# A nanobody on the strands of imidazoleglycerol-phosphate dehydratase

A tryptophan is the most distinctive residue of this site on imidazoleglycerol-phosphate dehydratase, a histidine biosynthesis enzyme from an Actinomycetes bacterium. Its indole ring offers both a broad nonpolar face and a hydrogen-bond donor. It belongs to a set of β-strands rich in alanine and leucine, with a few polar and charged side chains among them. The binder is a nanobody of 113 residues. All structures and binding effects described here are computed, not measured, and may be mistaken.

Target sequence: MDRTQTGVRVALAAQGSANVATGLTVLDHLVNELARSGGFKVALEVAPDSPDEAVAAAGNALGVAFRDRLAPPASGIGWALAPAAEALAAAALERDDDARLVTNVDFSGQRVGGLNTDVTSRFLRELAEAASLNLHVRLLEGTDPQHVLTAIFKAVGAALGQACRLAPPSEEEGT

Starting nanobody: QVQLQESGGGLVQAGGSLRLSCAASGNIRRLLFMGWYRQAPGKEREFVAAISFGGDAAYADSVKGRFTISRDNAKNTVYLQMNSLKPEDTAVYYCASIIGDYWGQGTQVTVSS

Backbone model:
Amino acid sequence: MDRTQTGVRVALAAQGSANVATGLTVLDHLVNELARSGGFKVALEVAPDSPDEAVAAAGNALGVAFRDRLAPPASGIGWALAPAAEALAAAALERDDDARLVTNVDFSGQRVGGLNTDVTSRFLRELAEAASLNLHVRLLEGTDPQHVLTAIFKAVGAALGQACRLAPPSEEEGT
Amino acid sequence: QVQLQESGGGLVQAGGSLRLSCAASGNIRRLLFMGWYRQAPGKEREFVAAISFGGDAAYADSVKGRFTISRDNAKNTVYLQMNSLKPEDTAVYYCASIIGDYWGQGTQVTVSS
Repeated sequence: MDRTQTGVRVALAAQGSANVATGLTVLDHLVNELARSGGFKVALEVAPDSPDEAVAAAGNALGVAFRDRLAPPASGIGWALAPAAEALAAAALERDDDARLVTNVDFSGQRVGGLNTDVTSRFLRELAEAASLNLHVRLLEGTDPQHVLTAIFKAVGAALGQACRLAPPSEEEGT
Repeated sequence: QVQLQESGGGLVQAGGSLRLSCAASGNIRRLLFMGWYRQAPGKEREFVAAISFGGDAAYADSVKGRFTISRDNAKNTVYLQMNSLKPEDTAVYYCASIIGDYWGQGTQVTVSS
């Protein structure tokens, strides 16, 4: 039962799916939304010591797995808008050794299913750092925290889907 | 560096239409999301519409159904078609490169009752 190891696999898929066990139901759902929107088959298991540690471990593990998928000949750049009910988010990302998360989102003091919304920015920061991504997330509209998080993860997933695939021929033929 | 230049603002009667244009130049990565924001006197700047490089568009609820954003990637130009204008649409409208946080100088739209 001791699970100090993190199990992770990411593969490209026409129909995205996820088998996620982080111990945090909300995070499992959000990773599934990411996988579906990006066209990834994701397997992710972490052994949580606490919610914060599970979030960080999941983000790091998934980021490491995406780093391989982002390497050439993948385009290494992606962008997407995604809605969830009234919420609207934009994500843009590119492969970059100066990895970072840049966002206008502030969810301090809010919760979705017992998960503090601040931990989702920790997940995304860990993901970006481990994947060597310059990741930008912008919330354009949204009031319900669950809808906002869903829109964000859908946008990030779709942007990753573009970045992990070949660019259109004209873009790849340029320097 | 991104340069953004708005045009097409002016005075219009309620119920009328205007079309705003934004000529953009610069690094394509900073032009991936273009948008329009507006600011009425004494208020904070608010989101109006956004469009991705691929043409996917989204709108604030207050303008949905009345405004249409579009872009011509060959000309690096973004448009905002504003129909059924209301006095509450009166504002300075700014073109923006959303990811790069670049802004134009703004164009005034005044809707008289």

Numbering runs sequentially along each chain and follows no antibody scheme. In the starting model, the nanobody's CDR1 places Leu32 against the target's Trp79, Phe33 across Trp79 and nearby residues, and Arg29 in a salt bridge with Glu94. From CDR2, Phe53 also meets Trp79, while Ala58 touches Leu88. From CDR3, Ile98 lies against Arg138, and Ile99 against Ala92 and His136. Framework residue Phe47 covers the target's Leu88, Leu140 and Glu141.

Each round applies mutations to the nanobody and compares the result with the baseline, the best design up to that point.

## The nonpolar contacts of the loops

Round 1 combines p.Asp56Asn, p.Ala58Leu and p.Ile99Lys, following which the complex is predicted to show impaired binding. In the baseline, Asp56 only grazes the target's Leu81, Ala58 meets Leu88, and Ile99 rests on Ala92 and His136. The variant cannot be placed reliably, so its contacts are unknown. Leucine may crowd Leu88, and lysine brings charge to a largely nonpolar contact, but the effects cannot be separated.

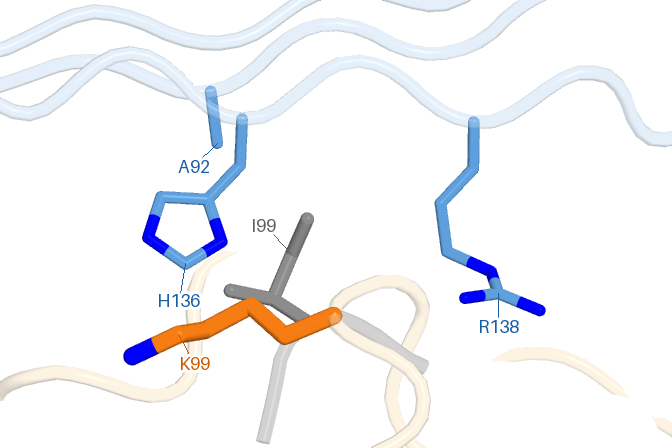
The p.Ile99Lys mutation is shown near target Ala92, His136 and Arg138, with the old side chain gray, the new one orange and target residues blue. Throughout, dashed lines are the polar contacts of just the one model drawn; a bond that most other predictions lack is treated as absent in the text.

In round 2, the model's verdict on p.Arg29Lys, p.Leu32Val and p.Phe33Ser is impaired binding, and no dependable pose emerges. Lysine keeps the charge that pairs with the target's Glu94, but valine shortens the side chain beside Trp79. Serine removes a ring that spans Trp79 to Leu81 and Ala90 to Ala92. Lost nonpolar cover is a plausible cause, although no one mutation can be blamed.

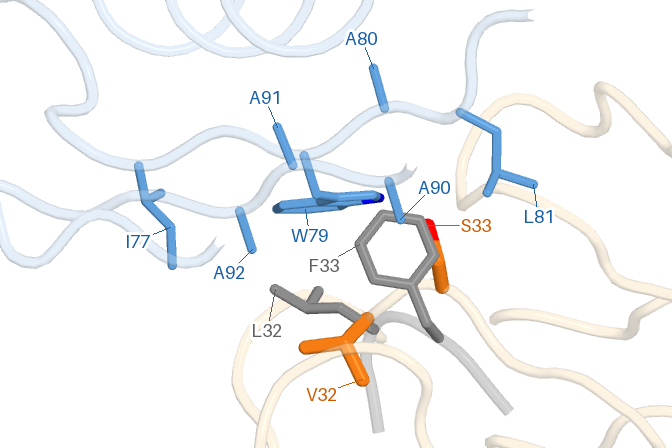
The p.Phe33Ser and p.Leu32Val mutations are shown with target Ile77, Trp79, Leu81 and the Ala90 to Ala92 stretch.

Round 3 tests p.Ile99Val alone and gives a predicted loss of affinity. Valine keeps the branching and hydrophobicity of isoleucine but is one carbon shorter. With no trustworthy pose to inspect, the explanation is tentative: isoleucine's full length may be needed to fill the space over the target's Ala92 and His136.

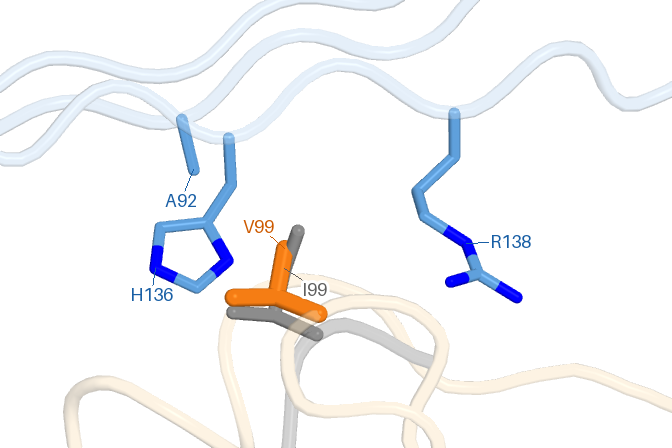
The p.Ile99Val mutation is shown beside target Ala92, His136 and Arg138.

Round 4 takes a look at p.Leu32Phe, which leaves predicted binding about where it was. Leucine touches the target's Trp79, and the larger ring also reaches Ile77 and Ala92. The position evidently has room for an aromatic group, but wider contact need not bring a benefit. Leu32 stays.

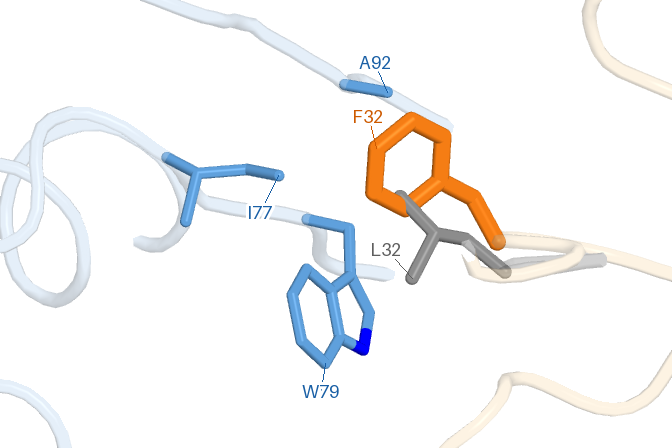
The p.Leu32Phe mutation is shown with target Ile77, Trp79 and Ala92.

Following p.Leu32Pro, p.Ser52Asp and p.Ile98Met in round 5, modelled binding is impaired and the pose is uncertain. Proline could distort CDR1 where Leu32 meets the target's Trp79. Aspartate puts a charge where Ser52 brushes Trp79 and Leu81, and methionine replaces a compact, branched side chain against Arg138 with a flexible one. Any of these might contribute.

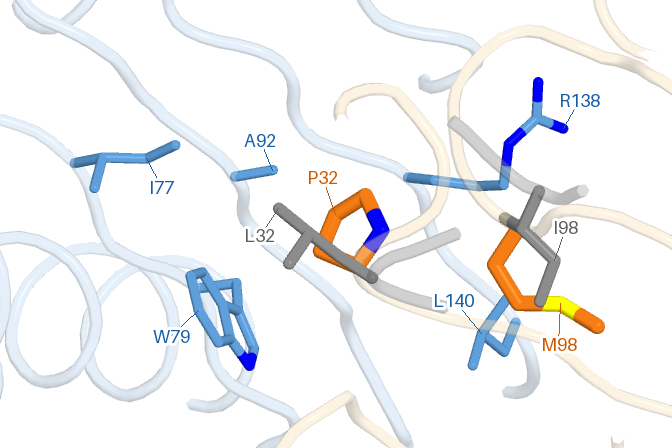
The p.Ile98Met and p.Leu32Pro mutations are shown among target Ile77, Trp79, Ala92, Arg138 and Leu140.

## CDR2 and the tryptophan

For p.Ser52Asn, in round 6, the model reports impaired binding. Serine makes only glancing contact with the target's Trp79 and Leu81, and the asparagine variant has no convincing placement. Together with the preceding aspartate variant, this suggests that a larger polar group suits this hydrophobic spot poorly. The starting design is still the baseline.

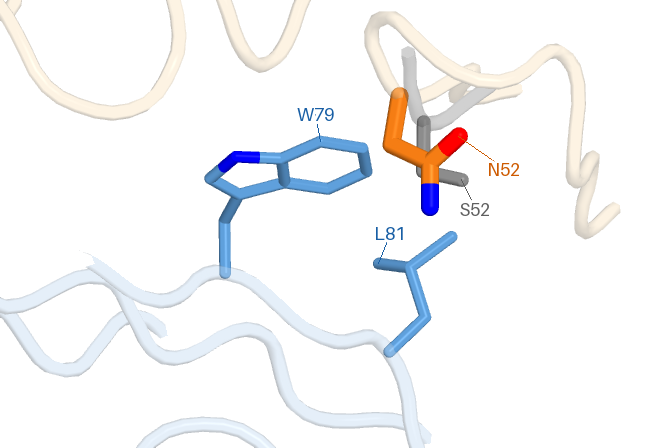
The p.Ser52Asn mutation is shown beside target Trp79 and Leu81.

Round 7 brings together p.Phe33Ile, p.Ser52Thr and p.Gly54Asp, for a large predicted gain in affinity. Ile33 keeps contact with the target's Trp79 and Leu81 but gives up the ring's reach to Ala80 and Ala90 through Ala92. Thr52, a methyl group larger than serine, now sits firmly against Trp79 and Leu81. Where Gly54 scarcely met Trp79, Asp54 lies against it and forms a hydrogen bond, plausibly with the indole NH. Elsewhere, the nanobody's Leu32 gains contact with Ile77, and its Ala50 with Leu81.

One reading is that a smaller residue at 33 lets the loops settle more closely around the tryptophan, while CDR2 supplies a polar partner. The credit belongs to the set, and all three mutations pass into the new baseline.

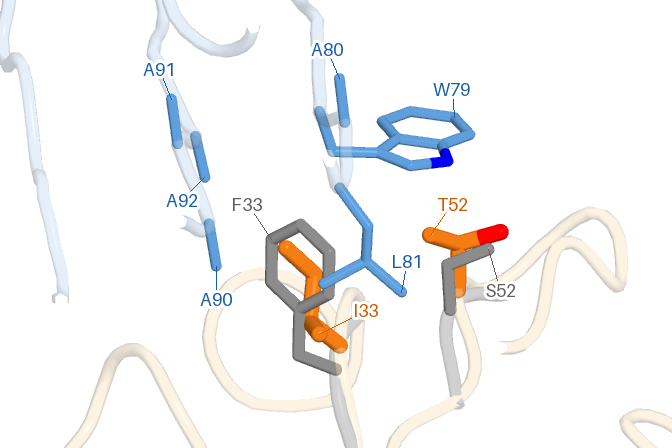
The p.Phe33Ile and p.Ser52Thr mutations are shown with target Trp79, Ala80, Leu81 and Ala90 to Ala92.

Round 8 turns to p.Phe53Tyr, which hardly moves predicted binding. Both rings rest against the target's Trp79, and tyrosine additionally touches Glu171, near the end of the target chain. That peripheral contact seems to add little, and Phe53 is retained.

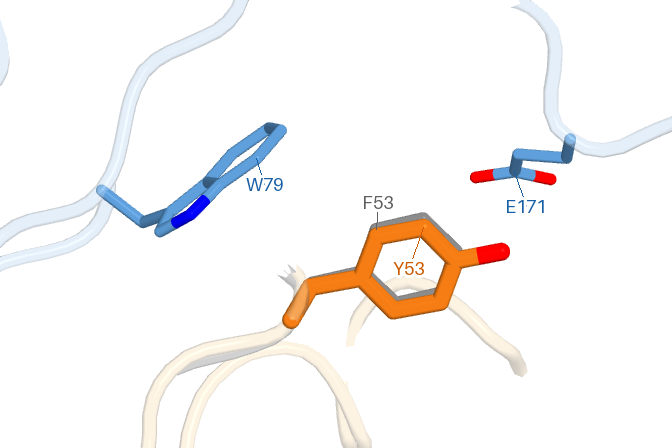
The p.Phe53Tyr mutation is shown with target Trp79 and Glu171.

Following p.Arg30Gly, p.Thr52Val and p.Asp54Asn in round 9, the complex shows greatly impaired binding in the prediction. Gly30 loses arginine's faint contact with the target's His136. Val52 still meets Trp79 and Leu81, but Asn54 has no stable contact with the target, and the hydrogen bond to Trp79 is gone. The nanobody's Arg29 and Leu32 both leave Ile77, while its Ile99 picks up Arg138.

An amide is generally a weaker hydrogen-bond acceptor than a carboxylate, which makes position 54 a natural suspect. However, glycine may also loosen CDR1, and valine lacks the threonine hydroxyl.

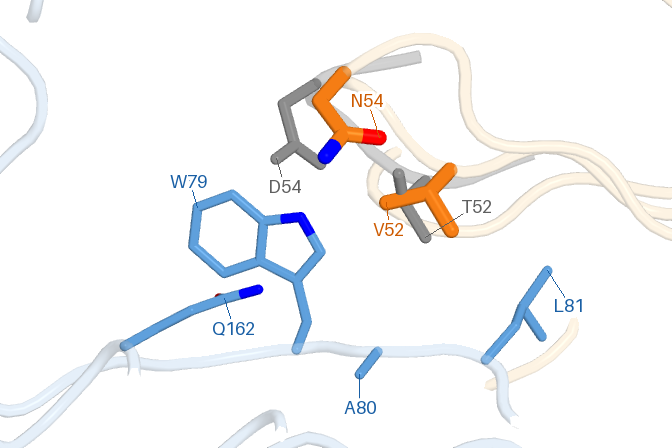
The p.Thr52Val and p.Asp54Asn mutations are shown near target Trp79, Ala80, Leu81 and Gln162.

## Across the strands, from Trp79 to Glu94 and Arg138

In round 10, the model finds binding essentially unaltered by p.Arg29His. The baseline's Arg29 touches the target's Ile77 and forms a salt bridge with Glu94. Histidine keeps the Ile77 contact and makes a hydrogen bond to Glu94 instead. The ion pair thus appears replaceable, perhaps because water competes for both charges. The baseline keeps arginine.

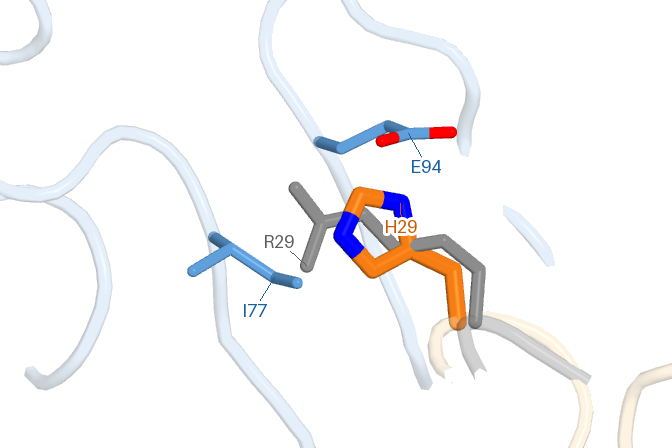
The p.Arg29His mutation is shown with target Ile77 and Glu94.

Round 11, with p.Ile51Arg, p.Thr52Ile and p.Asp54Ile, gives a large predicted loss of affinity and no credible pose. Ile51 has little contact with the target beyond a brush with Leu81, so arginine there may disturb the nanobody's own packing. Ile52 adds bulk against Trp79 and Leu81, and the side chain of Ile54 cannot accept a hydrogen bond. As in round 9, the Thr52 and Asp54 pair is removed as a whole, which leaves their separate roles unresolved.

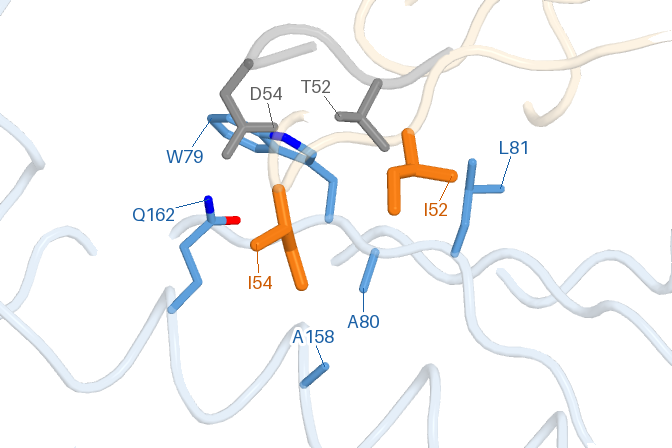
The p.Thr52Ile and p.Asp54Ile mutations are laid onto the baseline pose, near target Trp79, Leu81, Ala158 and Gln162.

Round 12 takes a look at p.Leu32Tyr, p.Ile33Tyr and p.Ile98Glu, which together are predicted to impair binding severely. The variant's position on the target is unresolved. In the baseline, Leu32 meets the target's Ile77 and Trp79, and Ile33 meets Trp79 and Leu81. Ile98 lies along Arg138 and Leu140, with a backbone hydrogen bond to Arg138.

Phenylalanine has been accommodated at both 32 and 33 in other designs, so the trouble may lie in the hydroxyls or in two adjacent rings. Alternatively, glutamate may give up more nonpolar contact than it recovers through attraction to Arg138.

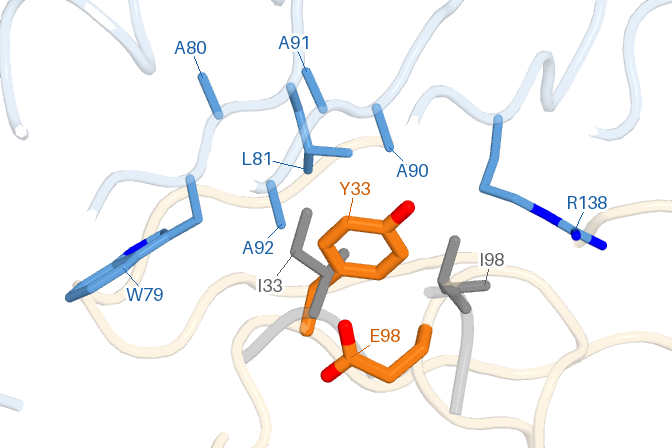
The p.Ile33Tyr and p.Ile98Glu mutations are laid onto the baseline pose, with target Trp79, Leu81, Ala90 to Ala92 and Arg138.

Following p.Ile99Lys, made on its own in round 13, computed binding is much weaker. Lysine still touches the target's His136 but loses Ala92. Elsewhere, the nanobody's Arg29 loses its Ile77 contact and its salt bridge to Glu94, and its Asp101 no longer lies against Arg138. A flexible, charged chain probably fills this spot poorly and unsettles its neighbours. Like the valine variant, it points to a need for a nonpolar side chain of sufficient size.

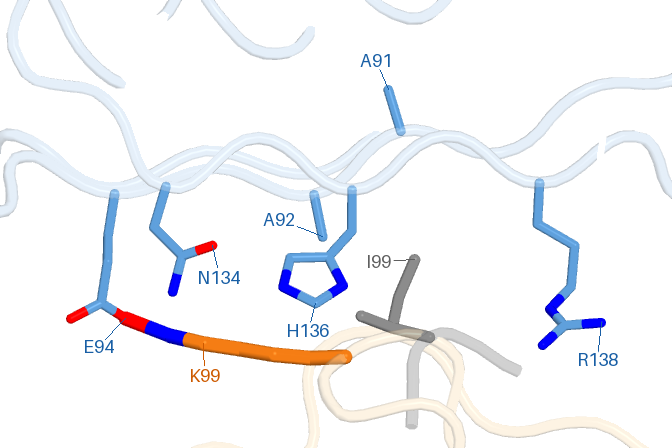
The p.Ile99Lys mutation is shown among target Ala92, Glu94, Asn134, His136 and Arg138.

For p.Ile33Val, p.Thr52Ser and p.Ala57Trp, in round 14, the model reports sharply impaired binding and offers no reliable placement. The first two mutations each remove a carbon from the contact with the target's Trp79 and Leu81. The third puts a bulky indole where alanine just skims Leu81. Underfilling, crowding or both could account for the result.

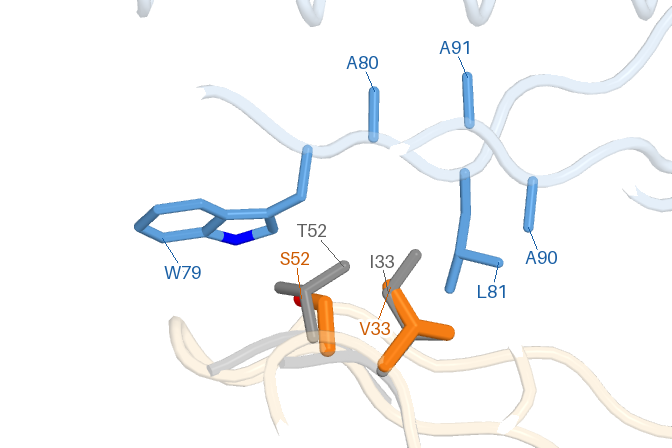
The p.Ile33Val and p.Thr52Ser mutations are shown with target Trp79, Ala80, Leu81, Ala90 and Ala91.

Round 15 tests p.Arg29Phe and gives a predicted gain in affinity. The salt bridge to the target's Glu94 and the contact with Ile77 disappear. The ring instead lies against Ala92, Leu93, Glu94 and His136, and the nanobody's Ile33 gains contact with Ala90. Covering this patch appears to be worth more than the ion pair, and phenylalanine may extend the nonpolar contact that Ile99 makes with Ala92 and His136. The mutation is kept.

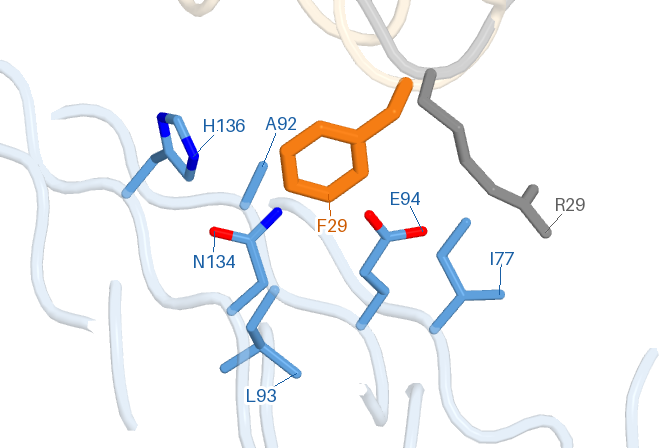
The p.Arg29Phe mutation is shown with target Ile77, Ala92, Leu93, Glu94, Asn134 and His136.

## The whole interface

The best design overall carries p.Arg29Phe, p.Phe33Ile, p.Ser52Thr and p.Gly54Asp. It is predicted to bind far better than the starting nanobody, and its interface is modelled with confidence.

Final nanobody: QVQLQESGGGLVQAGGSLRLSCAASGNIFRLLIMGWYRQAPGKEREFVAAITFDGDAAYADSVKGRFTISRDNAKNTVYLQMNSLKPEDTAVYYCASIIGDYWGQGTQVTVSS

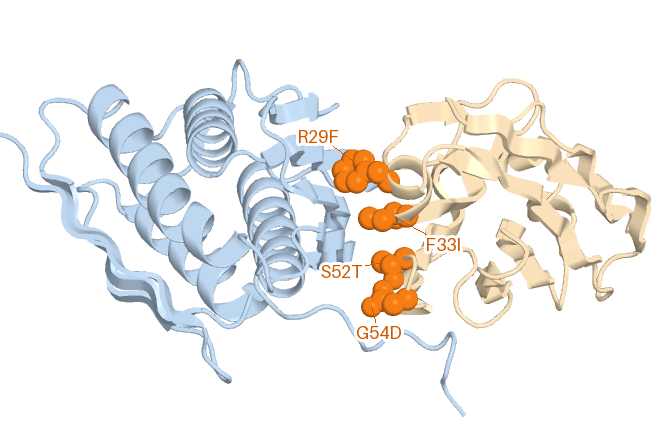
The whole final complex is shown with the target pale blue, the nanobody pale orange and the side chains that differ from the start as orange spheres.

## What the target wants

The predictions favor a close fit around the target's Trp79 and Leu81. The nanobody provides it with a medium-sized hydrophobic residue, Ile33, a small branched one, Thr52, and a hydrogen-bond acceptor, Asp54, which are supported as a set. Leucine or phenylalanine serves at 32, and phenylalanine or tyrosine at 53, with no clear advantage from the larger option.

Over the target's Ala92 and His136, the predictions favor nonpolar cover from Ile99 and Phe29, even at the cost of a salt bridge to Glu94. The target's Arg138 is held by Ile98 and by a salt bridge from Asp101, while Phe47 and Ala58 cover Leu88. These last positions are present in the best model but are never varied alone.

The clearest changes to avoid are valine or lysine at 99 and asparagine at 52, each predicted to weaken binding on its own. Combinations that replace Asp54, shrink residue 33 below isoleucine, or put bulky side chains at 57 or 58 also fare poorly in the models, though their individual effects remain uncertain.